# Nanobody contacts on ribosomal protein bS6

The surface covered by this nanobody spans two helical stretches and nearby loops of bS6, a small ribosomal subunit protein from Candidatus Glassbacteria. Charged side chains are mixed with aliphatic ones across the patch. All structures and outcomes described here are computed, and none comes from an experiment.

Target sequence: MKKYEIVLLLDPTIGDSDIEAAFESVLEILRGQGTEIIQSETLDWGKRKLAYPVKKKETAYYRIFRFNAKTQVIGEIERRLRIDERVLRSMIVLYDPDAEKPIKPAEAKE

Starting nanobody: QVQLQESGGGLVQAGGSLRLSCAASGNILSSSSMGWYRQAPGKEREFVAAIGPRGKTDYADSVKGRFTISRDNAKNTVYLQMNSLKPEDTAVYYCASFLRPYWGQGTQVTVSS

Structure prediction before any mutation:
Amino acid sequence: MKKYEIVLLLDPTIGDSDIEAAFESVLEILRGQGTEIIQSETLDWGKRKLAYPVKKKETAYYRIFRFNAKTQVIGEIERRLRIDERVLRSMIVLYDPDAEKPIKPAEAKE
Amino acid sequence: QVQLQESGGGLVQAGGSLRLSCAASGNILSSSSMGWYRQAPGKEREFVAAIGPRGKTDYADSVKGRFTISRDNAKNTVYLQMNSLKPEDTAVYYCASFLRPYWGQGTQVTVSS
Repeated sequence: MKKYEIVLLLDPTIGDSDIEAAFESVLEILRGQGTEIIQSETLDWGKRKLAYPVKKKETAYYRIFRFNAKTQVIGEIERRLRIDERVLRSMIVLYDPDAEKPIKPAEAKE
Repeated sequence: QVQLQESGGGLVQAGGSLRLSCAASGNILSSSSMGWYRQAPGKEREFVAAIGPRGKTDYADSVKGRFTISRDNAKNTVYLQMNSLKPEDTAVYYCASFLRPYWGQGTQVTVSS
């Protein structure tokens, strides 16, 4: 088990009334691989304007989750997120509590 | 609760074709991605193909160009069309829902040379 951080950008056309259910269903992908989501460390940045369009979208719903997982499941999680059309972008990195957060992923080129 | 039932497996000669079906009972959420995986004796289960809710597909390199995944949301069913089958494709084939990794009992595909 190692600690990871995932940044999730979801499709803005989902809408405010449906977005909580959308994030929960994406989190079920993680849970299905035996991850332990650390809910107390979730960061919700809301709907934000992207520095560059991603899949022709200029905004996205932006959240960061932290979770514990076996390293072997990360590739399968990435595959499942990649095929999910609700996910504009995802980025999973090992969590390093001693590192400064350099750049918000919403500002990064996809 | 989702239950998945694979069917359409069997014995086929190399170069032949099979079509696998995966019928879901219960509610597959209309936005769920689905996939096919396979496991040969003595090997780990491996990815074969996946399909998203709007029809985006992904394939393992070993099956690309030979296998086609599709879905019929009205019938709550996912298909895997397997063409130009090789003995290396011999395995138990499993369907999965990506919201929760439910696995059926699998369907055996055996490709004889």

Residues are numbered sequentially along each chain, without an antibody numbering scheme. Each variant is built on and compared with the reference, the best design so far. The first reference is the starting nanobody, which has no reliably predicted binding pose.

## CDR1 and CDR2 at the target's 84–86 loop

The first variant combines Ser31 to Thr in CDR1 with Pro53 to Phe in CDR2, and is predicted to be strongly beneficial. A defined pose emerges, in which Phe53 lies against target Arg86 and hydrogen bonds through its backbone to target Glu85. Thr31 makes no consistent contact. An aromatic ring is a good partner for arginine's long chain and flat tip, although this variant cannot separate the two edits. Both enter the reference.

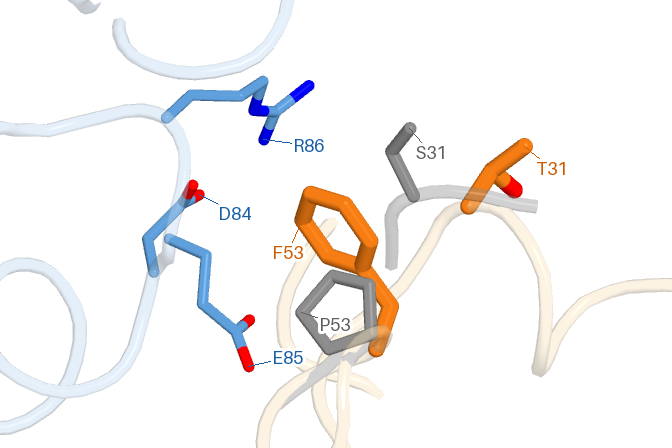
Pro53 to Phe and Ser31 to Thr near target Asp84, Glu85 and Arg86, with old side chains in gray, new ones in orange and target residues in blue. Throughout, dashed lines are the polar contacts of just the one model drawn; the discussion ignores those that don't recur across predictions.

## CDR3 at the target's helices

Phe98 to Ala is predicted to be strongly deleterious. In the reference, the ring rests against target Arg80 and Ile83; with only a methyl group in its place, the nanobody has no dependable pose. This suggests that the ring is a hydrophobic anchor between the two side chains, and Phe98 stays.

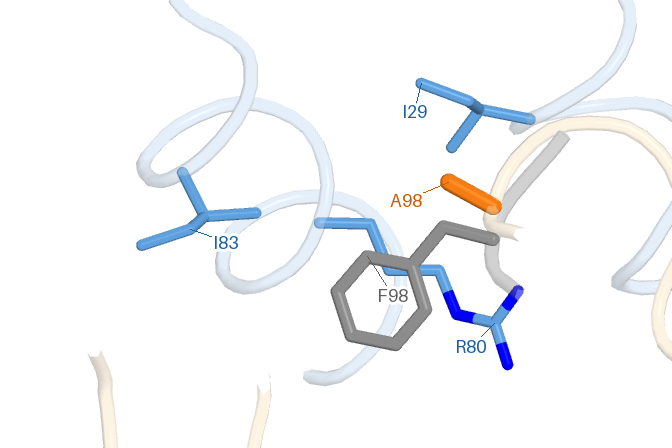
Phe98 to Ala, shown with target Ile29, Arg80 and Ile83.

At the next position, the prediction for Leu99 to Val is beneficial. Leucine packs against target Ser25, whereas valine brushes Ser25, Glu28 and Ile29. The shorter, branched side chain may sit more comfortably along this helix, though such light contacts do not clearly account for the gain. Val99 is carried forward.

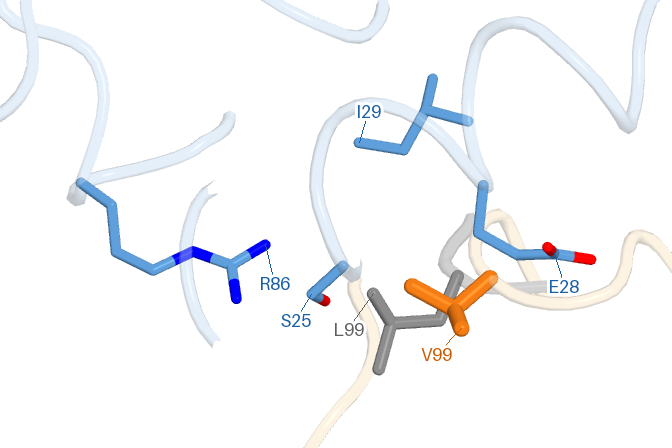
Leu99 to Val, with target Ser25, Glu28, Ile29 and Arg86.

## The surroundings of target Ile83

Ser33 to Phe in CDR1, together with Asp58 to Trp in CDR2, is predicted to be strongly deleterious. In the reference, Ser33 grazes target Ile83 and Asp84, and Asp58 grazes target Arg79 and Ile83. The variant cannot be placed on the target with confidence. Either large ring could be crowding the interface, and neither edit is kept.

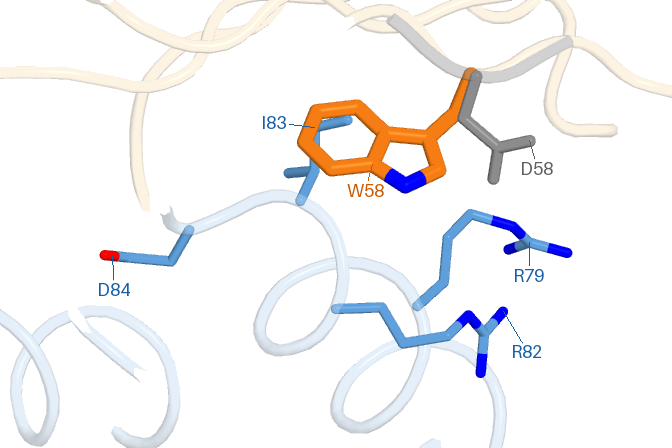
Asp58 to Trp, with the variant laid onto the reference pose beside target Arg79, Arg82, Ile83 and Asp84.

Asp58 to Tyr, made alone, is predicted to be deleterious. Tyrosine packs against target Ile83, which aspartate only skims, but other CDR2 contacts disappear. Binder Gly55 loses its backbone hydrogen bond to target Glu85. Binder Lys56 loses its bond to the target Arg82 backbone, and also leaves the like-charged target Lys55. The ring seems to gain its contact by displacing the loop, so Asp58 remains.

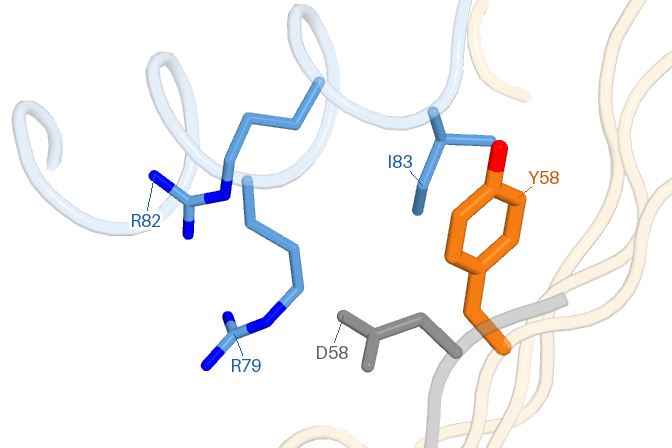
Asp58 to Tyr, shown with target Arg79, Arg82 and Ile83.

## CDR2 near target Glu85 and CDR3 near target Glu28

For the pair Gly52 to Ser and Arg100 to Leu, the predicted effect is strongly deleterious. Gly52 lightly touches target Ile83 and Glu85, while serine packs against the first and hydrogen bonds to the second. However, binder Arg54 and Gly55 lose their backbone bonds to Glu85, and Lys56 loses its bond to the target Arg82 backbone.

In CDR3, Leu100 gives up arginine's packing on target Glu28 and only brushes target Gly32. The serine may disturb the CDR2 turn, but either edit could contribute to the loss, and both are dropped.

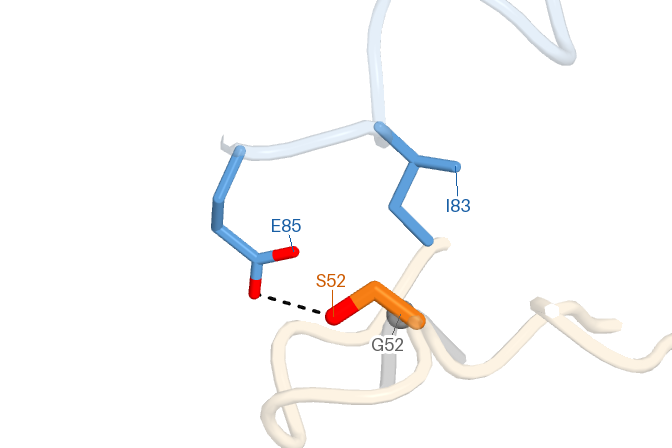
Gly52 to Ser, beside target Ile83 and Glu85.

The single edit Arg100 to Ser is predicted to be deleterious. Packing on target Glu28 gives way to a faint contact with target Arg80, and neighbouring binder Pro101 no longer rests on target Gly32. Serine is probably too short to hold this part of CDR3 against the helix. The reference keeps Arg100.

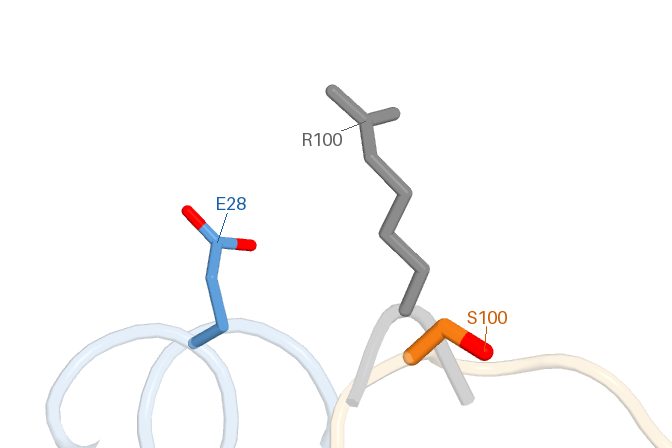
Arg100 to Ser, shown with target Glu28.

Gly52 to Arg is predicted to be strongly deleterious. Where glycine lies just within reach of target Ile83 and Glu85, arginine leaves the design without a settled pose. Nearby acidic residues might seem to suit a positive charge, but the likely constraint is space, or a backbone shape that glycine adopts most easily. Gly52 is retained.

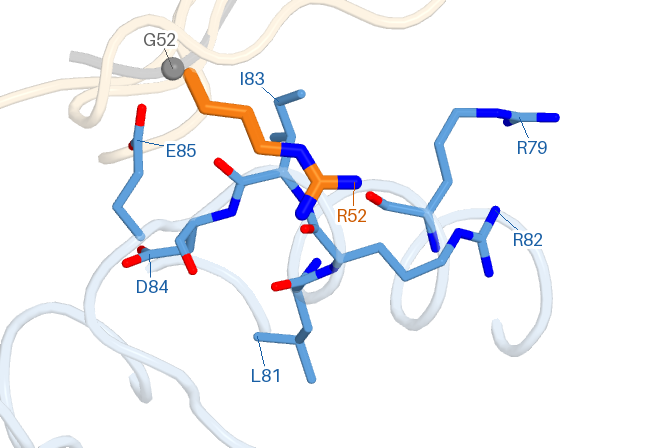
Gly52 to Arg, with the variant laid onto the reference pose among target Arg79, Leu81, Arg82, Ile83, Asp84 and Glu85.

Combining Lys56 to Arg in CDR2 with Pro101 to Asn in CDR3 is predicted to be beneficial. Arg56 repeats lysine's contacts: it packs on target Ile83 and Glu85, bonds to the Arg82 backbone, and bonds through its own backbone to Glu85. It also stays near the like charge of target Lys55.

Asn101 keeps proline's packing on target Gly32 and adds hydrogen bonds to the Gly32 backbone and to target Arg80. Its amide can both donate and accept, which makes it a plausible source of the gain, but neither edit is tested alone. Both join the reference.

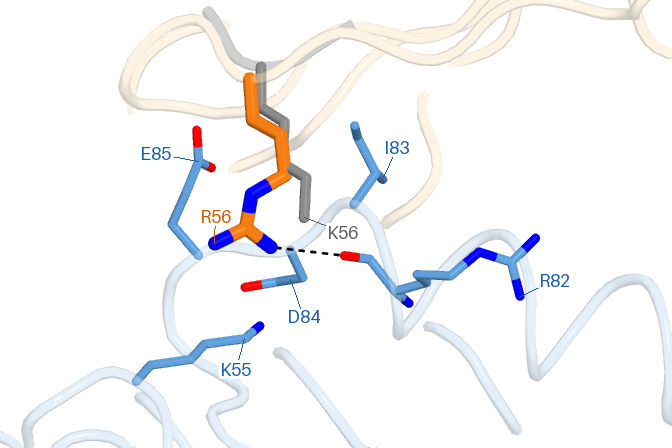
Lys56 to Arg, with target Lys55, Arg82, Ile83, Asp84 and Glu85.

## Binder positions 53 and 33 along the 84–86 loop

Phe53 to Pro restores the starting residue and is predicted to be deleterious. Packing on target Arg86 and the backbone bond to target Glu85 are replaced by a glancing contact with Glu85. Binder Arg54 gains a salt bridge to target Asp11, which apparently does not compensate. Proline lacks both an aromatic ring and a backbone NH, and either absence could matter. This variant shows that Phe53 contributes in its own right, and it stays.

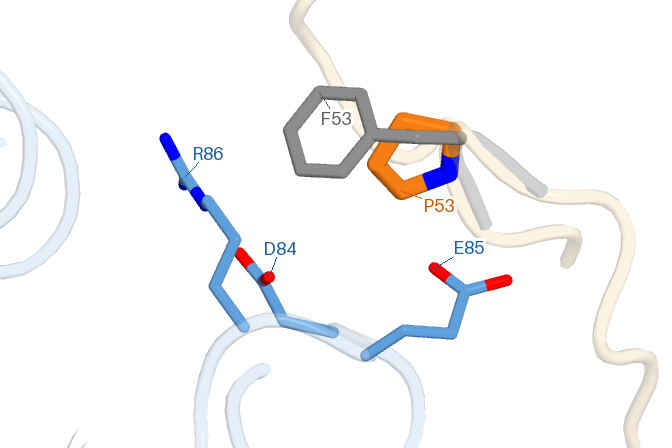
Phe53 to Pro, near target Asp84, Glu85 and Arg86.

A strongly deleterious effect is predicted for Ser33 to Arg. Serine sits lightly against target Ile83, Asp84 and Glu85, and with arginine no trustworthy pose is found. As with the earlier variant carrying Phe33, the simplest reading is that a large side chain does not fit here, even one whose charge complements the loop. Ser33 remains.

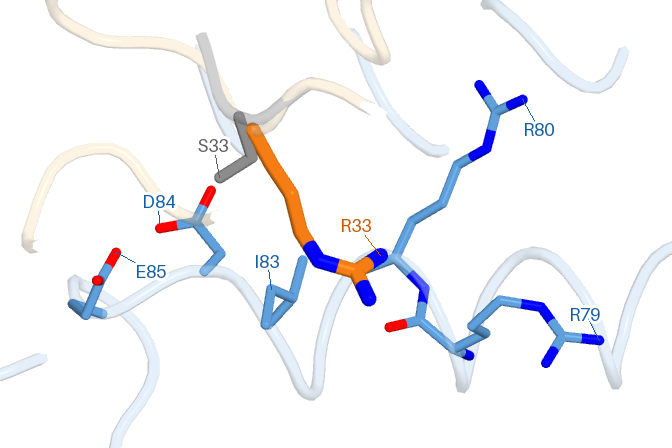
Ser33 to Arg, with the variant laid onto the reference pose beside target Arg79, Arg80, Ile83, Asp84 and Glu85.

## The interface rim and the 25–29 helical face

Arg100 to Tyr is predicted to be beneficial. Both residues pack against target Glu28, so the contacts alone do not explain the difference. A positive charge is evidently unnecessary, and a broad, rigid ring may cover the glutamate better than a flexible chain does. This fits the serine and leucine variants, which lose that packing. Tyr100 enters the reference.

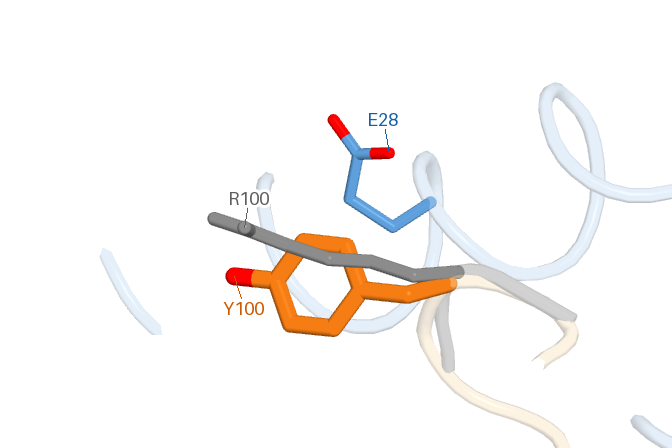
Arg100 to Tyr, shown with target Glu28.

Ser30 to Arg in CDR1, paired with Asp58 to Glu in CDR2, is predicted to be neutral. Position 30 has no lasting contact with either side chain. Glu58 forms salt bridges with target Arg79 and Arg82, whereas aspartate only grazes those residues and Ile83. The reference is unchanged.

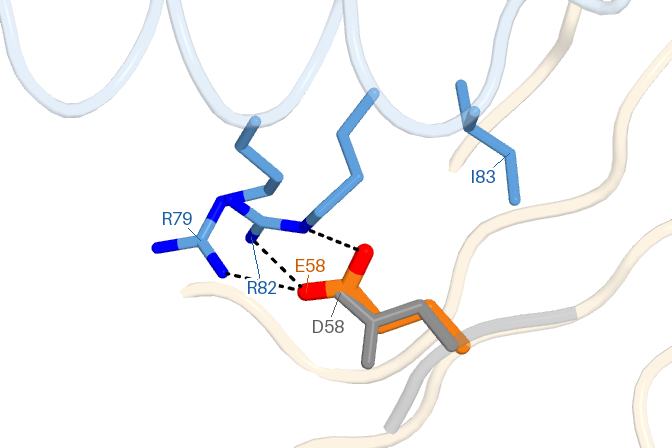
Asp58 to Glu in the paired variant, with target Arg79, Arg82 and Ile83.

On its own, Ser30 to Arg also has a neutral predicted effect. Neither residue engages the target consistently, so the position probably faces solvent. The edit is not carried forward.

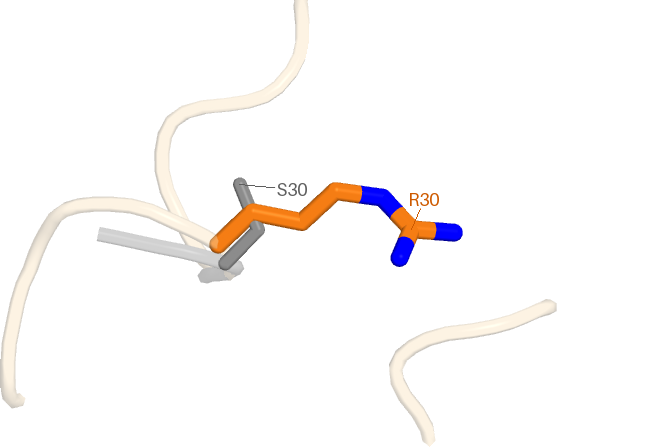
Ser30 to Arg, with no target residue close enough to be drawn.

Asp58 to Glu alone is likewise predicted to be neutral, so the paired result does not conceal opposing effects. The extra methylene again turns light contacts into salt bridges with target Arg79 and Arg82. Exposed charge pairs often yield little because they compete with water and restrict flexible side chains, which may be the case here. Asp58 stays.

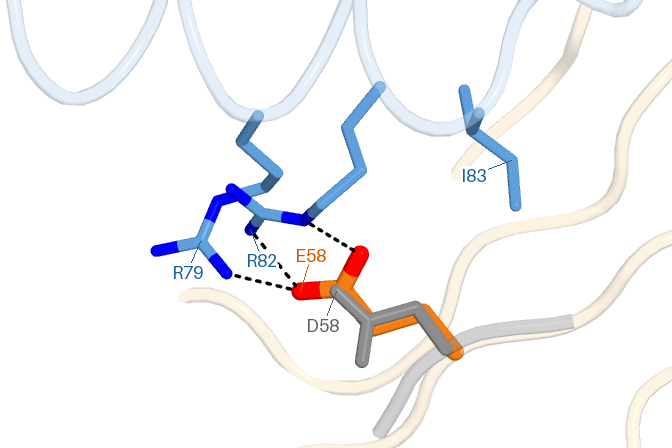
Asp58 to Glu as a single edit, with target Arg79, Arg82 and Ile83.

For Val99 to Asp, the prediction is strongly deleterious. In the current reference, valine packs against target Ile29. Aspartate loses that contact and forms a salt bridge with target Arg86, while coming close to the like charge of target Asp84. Repulsion and lost hydrophobic packing probably outweigh the new bridge, and Val99 is kept.

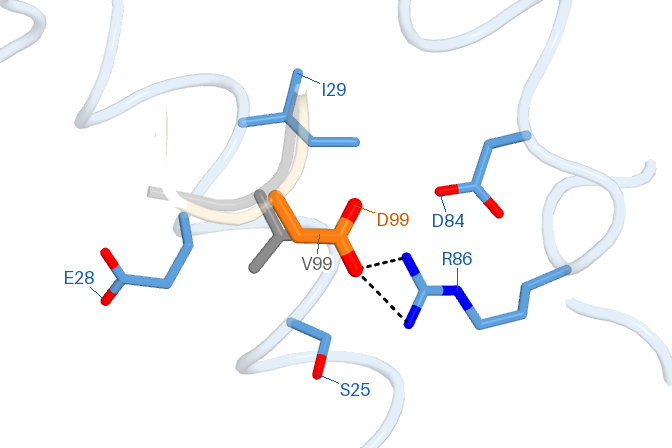
Val99 to Asp, with target Ser25, Glu28, Ile29, Asp84 and Arg86.

## The whole interface

The best design carries Ser31 to Thr, Pro53 to Phe, Lys56 to Arg, Leu99 to Val, Arg100 to Tyr and Pro101 to Asn. Together these edits are predicted to be strongly beneficial relative to the start, and the interface is modelled with confidence.

Final nanobody: QVQLQESGGGLVQAGGSLRLSCAASGNILSTSSMGWYRQAPGKEREFVAAIGFRGRTDYADSVKGRFTISRDNAKNTVYLQMNSLKPEDTAVYYCASFVYNYWGQGTQVTVSS

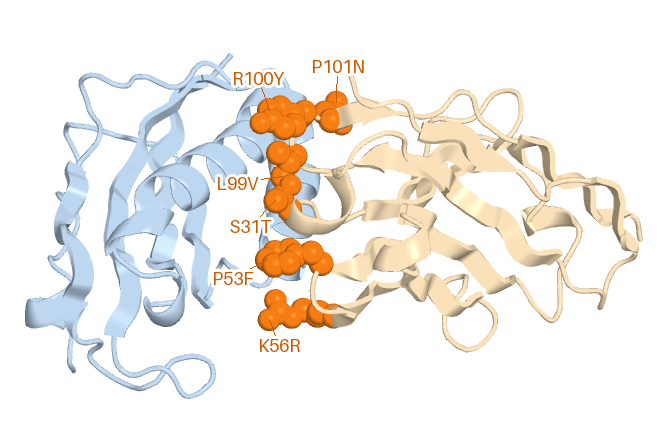
The final complex, with the target in pale blue, the binder in pale orange and side chains that differ from the start as orange spheres.

Around target Arg82 to Arg86, the predictions favor an intact CDR2 turn. The backbone of binder residues 53 to 56 hydrogen bonds to target Glu85, and Arg56 bonds to the target Arg82 backbone. Phe53 supplies an aromatic face for target Arg86, to which the Thr31 backbone also bonds.

Along the helices, they favor an aromatic anchor at binder position 98 against target Arg80 and Ile83, a compact hydrophobic residue at 99 against Ile29, and tyrosine at 100 over Glu28. Asparagine at 101 bridges target Gly32 and Arg80, though its benefit is seen only alongside Arg56. Binder Tyr37 bonds to target Glu76 and Arg80, Phe47 packs on Arg79, and Ala50 packs on Ile83; these binder positions are untested.

The predictions argue against enlarging binder Gly52 or Ser33, shrinking Phe98, or placing proline at 53, an aromatic ring at 58, an acid at 99 or serine at 100. Above all, they favor close packing and preserved backbone hydrogen bonds, since none of the variants that gains a salt bridge improves on its reference.